User: The target is the sulfur carrier protein ThiS from Pseudomonadota, and the binder is an 83-residue minibinder.
Target sequence: MHIQLNGQPRQVEDAITIAQLLDHCGYAQRKVAVEVNQAIVPRSAHASHALAEGDTVEVVTAFGGG
Starting binder, the first parent sequence: SSQERRREALRRLREVIRIFADLAEQAGGDREAGRALARDYFRRNRPYGVPVMEYVFGSADPDEEDEIIDILFQLAELRRRRQ

Folding the sequences together gives this model.
Amino acid sequence: MHIQLNGQPRQVEDAITIAQLLDHCGYAQRKVAVEVNQAIVPRSAHASHALAEGDTVEVVTAFGGG
Amino acid sequence: SSQERRREALRRLREVIRIFADLAEQAGGDREAGRALARDYFRRNRPYGVPVMEYVFGSADPDEEDEIIDILFQLAELRRRRQ
Repeated sequence: MHIQLNGQPRQVEDAITIAQLLDHCGYAQRKVAVEVNQAIVPRSAHASHALAEGDTVEVVTAFGGG
Repeated sequence: SSQERRREALRRLREVIRIFADLAEQAGGDREAGRALARDYFRRNRPYGVPVMEYVFGSADPDEEDEIIDILFQLAELRRRRQ
């Protein structure tokens, strides 16, 4: 399925969760804020929130975060 | 209830993002000045920081405060561009 990730189209597995997406992008164990369709998804829901076709996802990190 | 805590956290997040947009303007693009202003804001408004940090990031660890501040400034900029 297709989503928008930080303004760029990306093909991902059907029913991928936010937690899985973050891991694939190298954000595992990093402090992030996530918005799906302009709404914050709280950290406690990352593992259970399955993305849908056409979702707009914004992942916000700190500068040079380490 | 957990629904009430969620609504409160979202309300406080919206207010914090609005404040951070103002703080970013005051800092004039100076990251360290922005962090100092944000730390001062959280020190004076302690009930607003912790629920937002726990809800959005799952942690209110003081050692992560500057990283969280940076993310909140970026959220404020992201939402400003949507208006």

Expert: Everything here is computed, not measured: a model supplies both the structures and the binding outcomes, which rest on how it scores the interface.

User: The first step makes four swaps in the binder at once: V56→F, E64→I, D70→E and I71→M. How does the set fare?

Expert: It is expected to hurt binding badly, so the parent sequence stays as it was. In the parent, V56 on helix 2 rests against the target's A33. On helix 3, E64 forms a salt bridge with the target's K31, D70 touches A62, and I71 spans K31, V60, T61 and A62. With all four changed, the model no longer settles on a reliable docked arrangement, so there are no new contacts to interpret. The swaps came together, and no single one can be blamed.

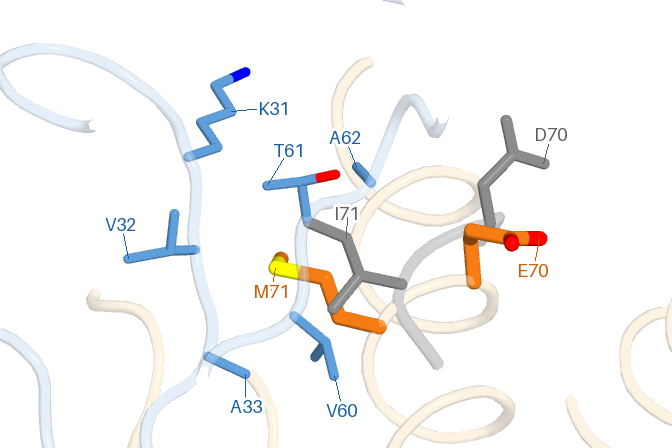
Binder swaps I71→M and D70→E, with old side chains in gray, new ones in orange and target residues K31, V32, A33, V60, T61 and A62 in blue. Throughout, dashed lines are the polar contacts of just the one model drawn; a bond that most other predictions lack is treated as absent in the text.

User: Next is one swap in the same parent sequence, E64→K. What does it do?

Expert: This one is expected to hurt, and E64 is kept. E64 sits on helix 3, where it touches the target's K31 and pairs with it in a salt bridge. K64 still touches K31, but the salt bridge is gone. The likely reason is charge: two positive side chains now sit side by side. Binder S59 picks up a hydrogen bond to K31, which evidently doesn't make up for it.

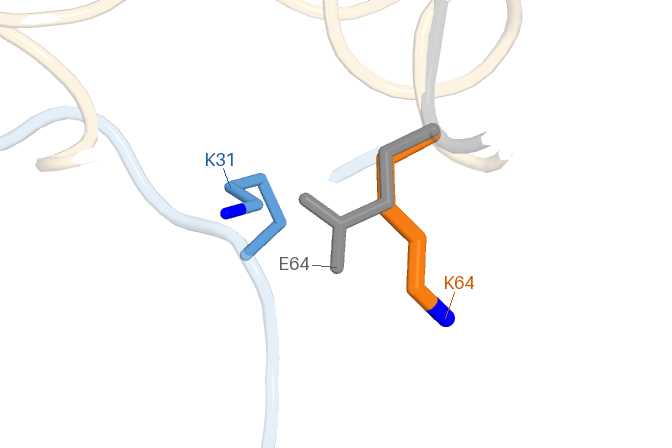
Binder swap E64→K beside target residue K31.

User: Now four together: L13→W, R31→N, G58→D and R79→K. What is the outcome?

Expert: The set is expected to hurt, so none of it is carried forward. W13, on helix 1, still rests against the target's I40, as L13 did, and K79 on helix 3 keeps R79's salt bridge with the target's E35. N31 on helix 2 loses R31's contact with F63, while loop position 58 stays at the edge of the target's R43 either way. Elsewhere, Y55 loses its backbone hydrogen bond with R43, V56 leaves A33 and L75 leaves I40. Those losses may matter more than the contacts gained, but the swaps can't be separated.

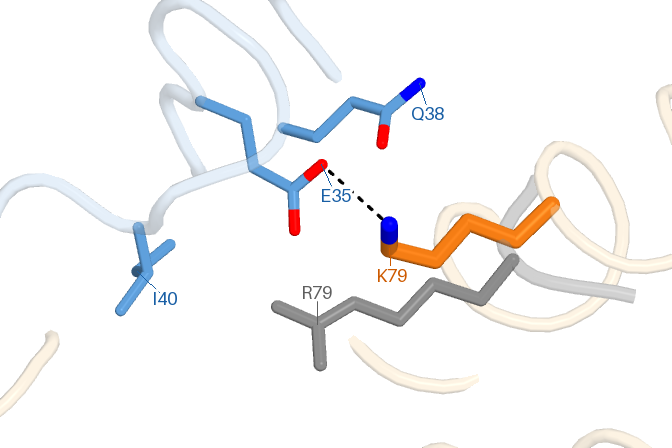
Binder swap R79→K, with target residues E35, Q38 and I40.

User: The following step is R82→W. How does that change binding?

Expert: A large loss is expected, and R82 stays. This residue, near the end of helix 3, makes a salt bridge with the target's E35 and also lies against Q38. W82 keeps the Q38 contact but can't pair with E35. Losing a positive charge beside an acidic residue probably accounts for much of the damage.

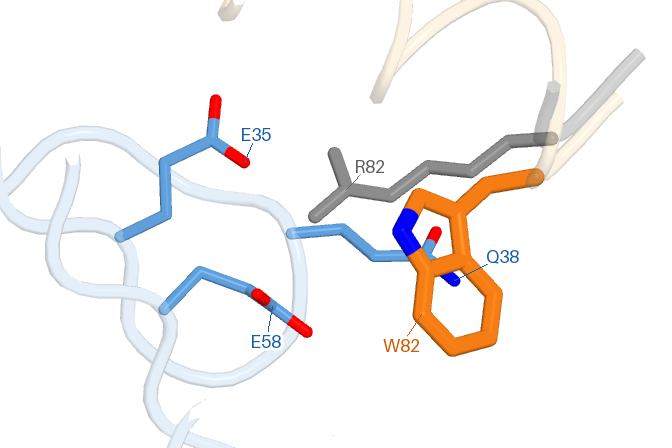
Binder swap R82→W, with target residues E35, Q38 and E58.

User: And R82→K, which keeps the positive charge?

Expert: It too is expected to hurt, though less severely than tryptophan, and the parent sequence is unchanged. K82 forms a salt bridge with the target's E58 instead of E35, and the contact with Q38 disappears. Charge alone seems not to be enough here; the shorter reach and different shape of lysine may be why it fails to replace arginine.

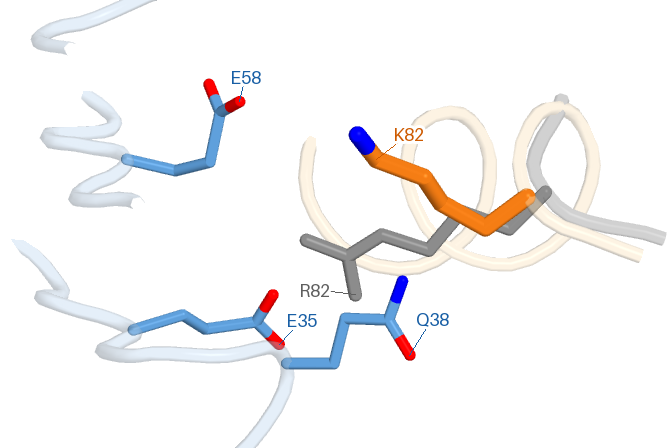
Binder swap R82→K, with target residues E35, Q38 and E58.

User: Next comes R31→E on helix 2. What happens?

Expert: Binding is expected to improve, and E31 joins the parent sequence. R31 lay against the target's F63, and E31 hardly reaches it. Around it, I71 gains contact with A33 while Q74 loses V60. These contacts don't really explain the gain, but they do suggest that R31's hold on F63 was dispensable.

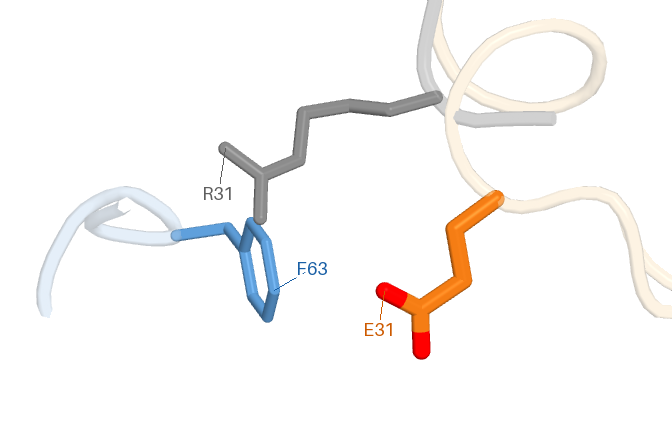
Binder swap R31→E near target residue F63.

User: With E31 in place, the next swap is F57→D. What is its effect?

Expert: It is expected to hurt badly, so F57 remains. At the end of helix 2, F57 covers the target's K31, V32 and A33. D57 gains salt bridges with K31 and R43 but gives up V32 and A33, and the Y55 backbone hydrogen bond with R43 is lost as well. A small charged side chain is probably a poor stand-in for a large aromatic one over V32 and A33, even with two positive partners nearby.

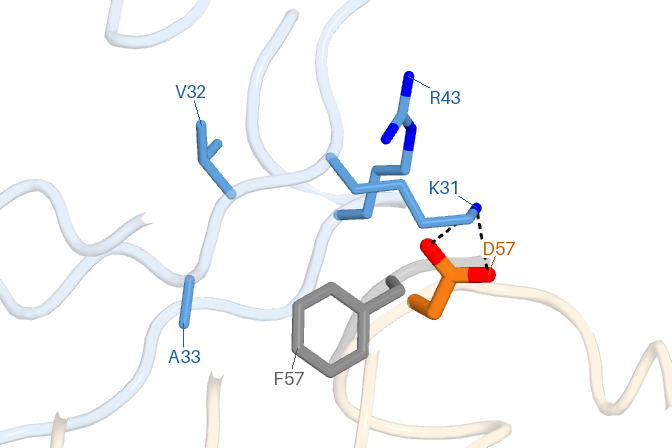
Binder swap F57→D, with target residues K31, V32, A33 and R43.

User: Then E64→D, which shortens the side chain but keeps its charge?

Expert: A large loss is expected again, and E64 is retained. Yet D64 still touches the target's K31 and still forms the salt bridge. Nearby, I71 loses A33 while L75 gains it, and Q74 gains V60. Nothing in these contacts accounts for so big a drop.

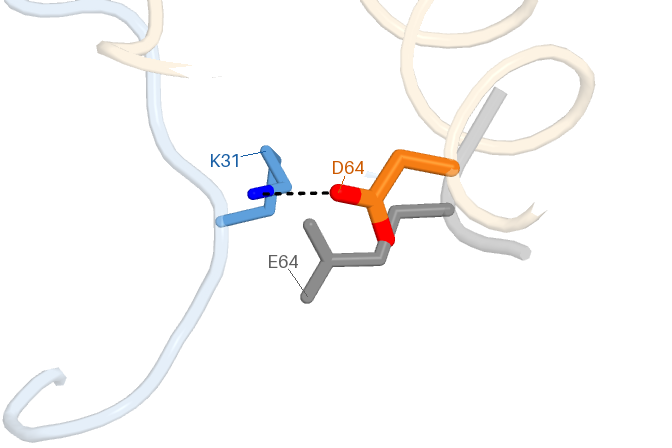
Binder swap E64→D beside target residue K31.

User: What about I71→V, in the middle of helix 3?

Expert: That swap is expected to help, so V71 enters the parent sequence alongside E31. I71 touched the target's K31, A33, V60, T61 and A62. V71 keeps all of these except K31 and adds V32. A slightly smaller hydrophobic side chain may simply fit this mostly nonpolar patch better. E67 also gains a hydrogen bond to the backbone of K31, while Q74 loses F63.

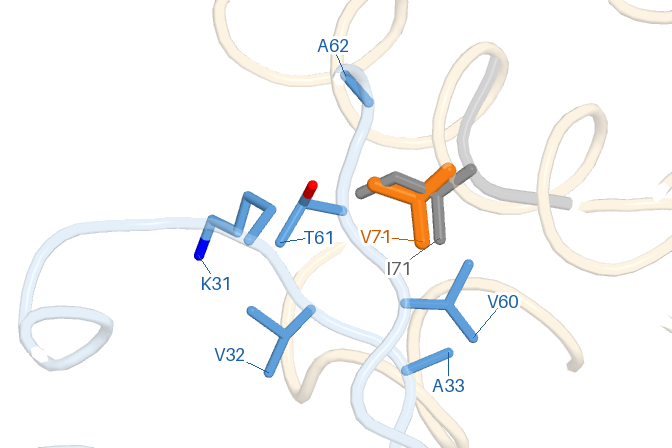
Binder swap I71→V, with target residues K31, V32, A33, V60, T61 and A62.

User: Now Y55→F, which removes only a hydroxyl group. Does it matter?

Expert: Little change is expected, and the parent sequence keeps Y55. F55, on helix 2, still rests against the target's P42, and the hydrogen bond with R43 survives because it runs through the binder's backbone. The hydroxyl seems to contribute little. E67 does lose its hydrogen bond to K31, with no clear cost.

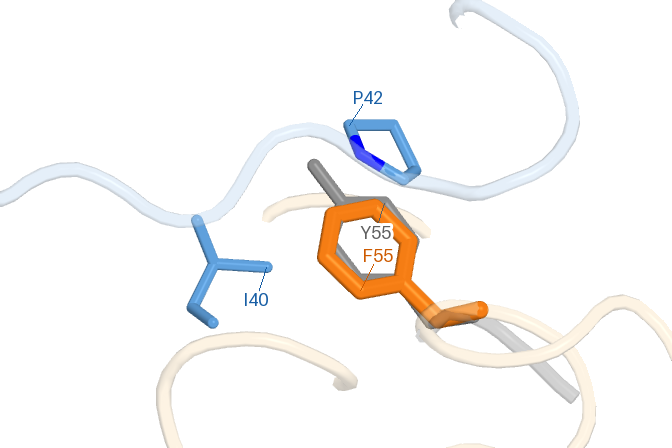
Binder swap Y55→F, with target residues I40 and P42.

User: Another group of four: E32→I, F57→M, E67→W and Q74→H. How do they do together?

Expert: Together they are expected to hurt badly, and all four are dropped. Position 32 has no steady contact before or after. M57 touches the target's R43 but leaves K31, V32 and A33. W67 touches K31 and V32 but loses E67's hydrogen bond to the K31 backbone. H74 trades A62 for V60 and a hydrogen bond to the T61 backbone. Y55 and V56 also lose contacts with R43 and A33. The loss of aromatic cover at 57 may contribute, but the set doesn't isolate it.

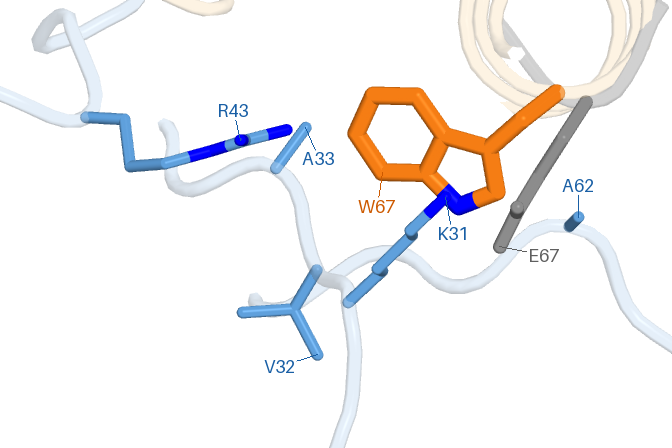
Binder swap E67→W, with target residues K31, V32, A33, R43 and A62.

User: The next group is Y55→F, E65→D, D70→A and Q74→N. What is the prediction?

Expert: Binding is expected to improve, and all four swaps are carried forward. F55 still touches the target's P42 and now I40 too. D65, like E65, has no steady contact. A70 touches A62 just as D70 did, without placing a charge there. N74 gives up Q74's contact with A62 for a hydrogen bond to the T61 backbone. S59 also gains a hydrogen bond to K31, though V56 loses one with R43 and F57 loses A33. Since Y55→F made little difference alone, the gain probably needs other members of the set, but which ones is unknown.

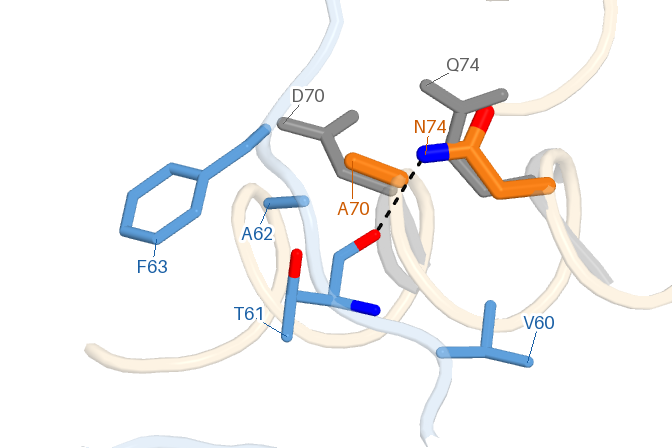
Binder swaps Q74→N and D70→A, with target residues V60, T61, A62 and F63.

User: On that new parent sequence, the step is E31→H, F57→A, L78→H and R79→Y. What follows?

Expert: The group is expected to hurt badly, so the parent sequence stands. H31 makes no steady contact, and neither did E31. A57 keeps the target's K31 but loses V32. H78 still touches E58 and adds a hydrogen bond to E35, while Y79 replaces R79's salt bridge to E35 with a hydrogen bond. V71 also lets go of V60. Shrinking the side chain at 57 may be part of the problem, though the step can't prove it.

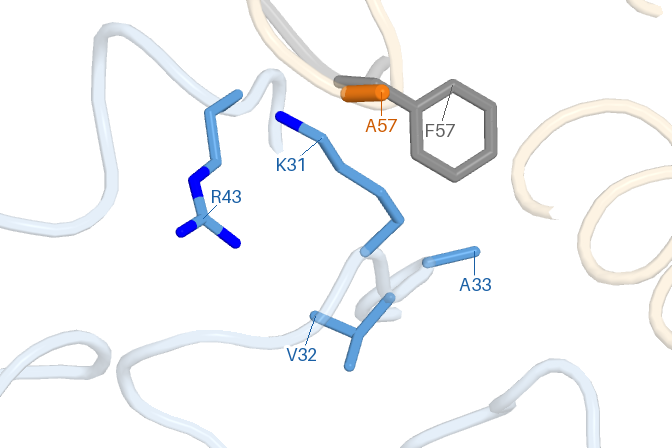
Binder swap F57→A, with target residues K31, V32, A33 and R43.

User: Next, the binder's own R43→D. Does it register?

Expert: Hardly; no real change is expected, and the parent sequence keeps its R43. This helix 2 residue, not to be confused with the target's R43, has no steady contact with the target before or after. Even a reversal of charge seems to matter little this far from the interface.

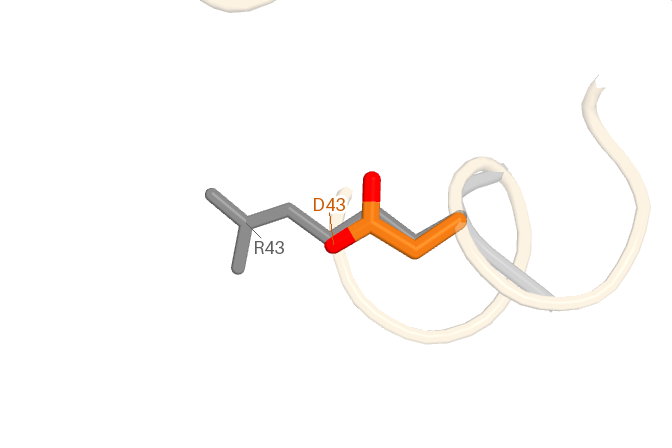
Binder swap R43→D, with no target residue close enough to be drawn.

User: And R79→I on helix 3?

Expert: About the same binding is expected, and R79 stays. I79 loses the salt bridge with the target's E35 and only grazes that residue, while L75 gains I40. R82 still pairs with E35, which may be why R79's charge can be spared.

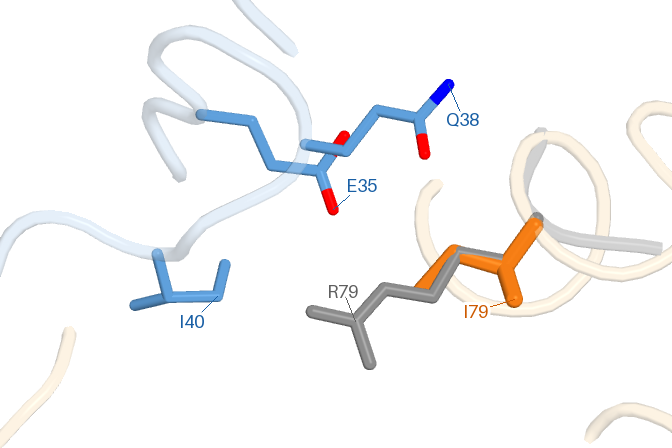
Binder swap R79→I, with target residues E35, Q38 and I40.

User: Then E67→Q, also on helix 3?

Expert: No meaningful difference is expected, so E67 is kept. Q67 still touches the target's K31 and still hydrogen-bonds to its backbone. Polarity seems to be enough for that role, without a negative charge.

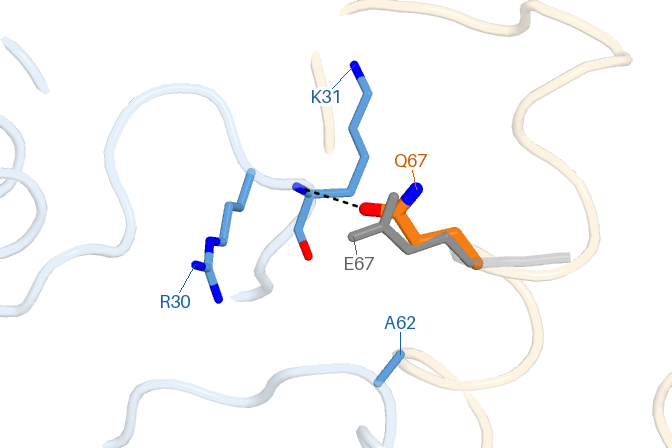
Binder swap E67→Q, with target residues R30, K31 and A62.

User: E64→D comes up again, now in the current parent sequence. What does it do here?

Expert: This time it is expected to be roughly neutral, and E64 remains. D64 again keeps both its contact and its salt bridge with the target's K31; only the S59 hydrogen bond to K31 is lost. The same swap looked very harmful before V71 and the later group of four came in, so its effect depends on its surroundings. The contacts don't show how.

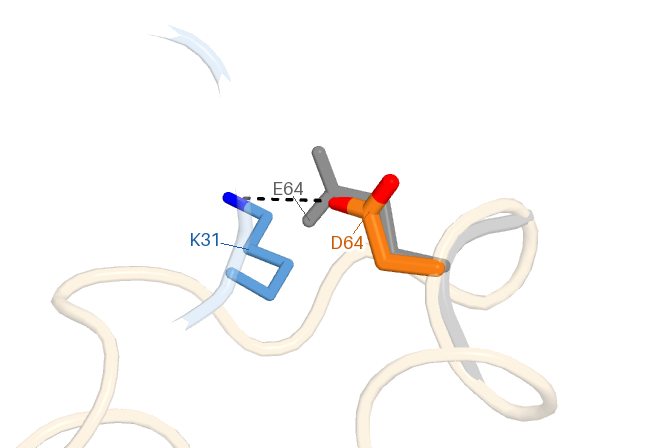
Binder swap E64→D beside target residue K31 in the later parent sequence.

User: What about E64→M, with no charge at all?

Expert: Binding is expected to hold about level, with E64 still in the parent sequence. M64 touches the target's K31 but can't form the salt bridge. In this background, then, that salt bridge appears to add little.

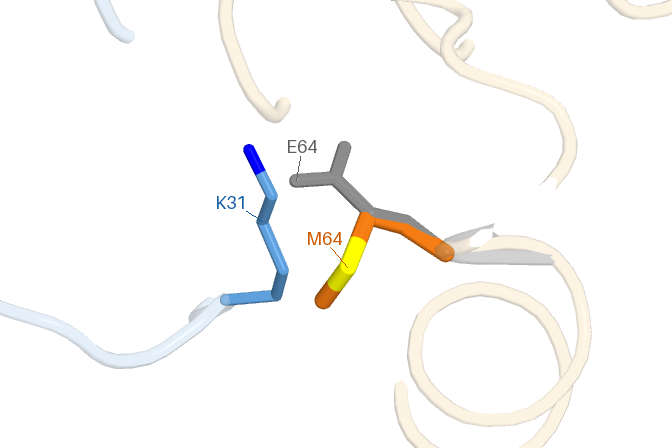
Binder swap E64→M beside target residue K31.

User: And E64→Q?

Expert: Again, hardly any shift is expected, and E64 stays. Q64 touches the target's K31 and replaces the salt bridge with a hydrogen bond. Like methionine, it avoids putting a second positive charge beside K31, the likely fault of lysine.

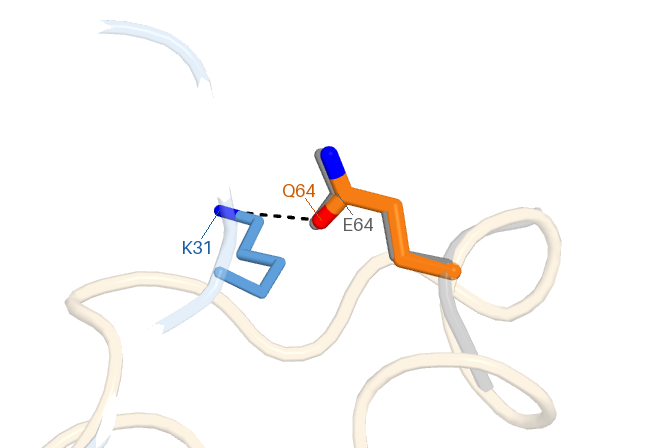
Binder swap E64→Q beside target residue K31.

User: Which sequence comes out best, and how does it compare with the start?

Expert: The best is the parent sequence that took shape with the swaps at 55, 65, 70 and 74. It carries R31→E, Y55→F, E65→D, D70→A, I71→V and Q74→N, and is expected to bind far better than the start, with a confidently predicted interface.
Final binder: SSQERRREALRRLREVIRIFADLAEQAGGDEEAGRALARDYFRRNRPYGVPVMEFVFGSADPDEDDEIIAVLFNLAELRRRRQ

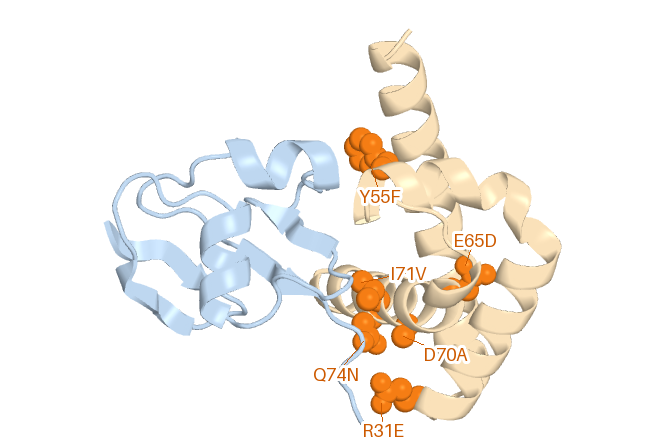
The whole final complex, with the target in pale blue, the binder in pale orange and the side chains that differ from the start as orange spheres.

User: So what does this target want from a binder?

Expert: The predictions favor a nonpolar core with well-placed polar contacts around it. Position 71 faces the target's V32, A33, V60, T61 and A62, and wants a compact hydrophobic side chain: valine beats isoleucine. Alongside it, A70 and N74 belong to a favorable set, but their separate worth is untested. Position 57 should stay phenylalanine, over K31 and V32. Aspartate there is expected to hurt badly, while alanine and methionine appear only in harmful groups. Position 55 suits an aromatic residue near P42, with or without the hydroxyl.

At the edge, keep R82, which pairs with E35 and touches Q38; neither lysine nor tryptophan replaces it. R79 is more forgiving. Near K31, position 67 accepts glutamate or glutamine. Position 64 tolerates glutamate, aspartate, glutamine or methionine in the final background, but lysine is expected to hurt in the starting one, so a positive charge there is best avoided.

Keep two cautions in mind. Preserving a contact doesn't guarantee preserving predicted binding, as E64→D showed on its first appearance. And a swap judged in one background deserves another look once its neighbors change.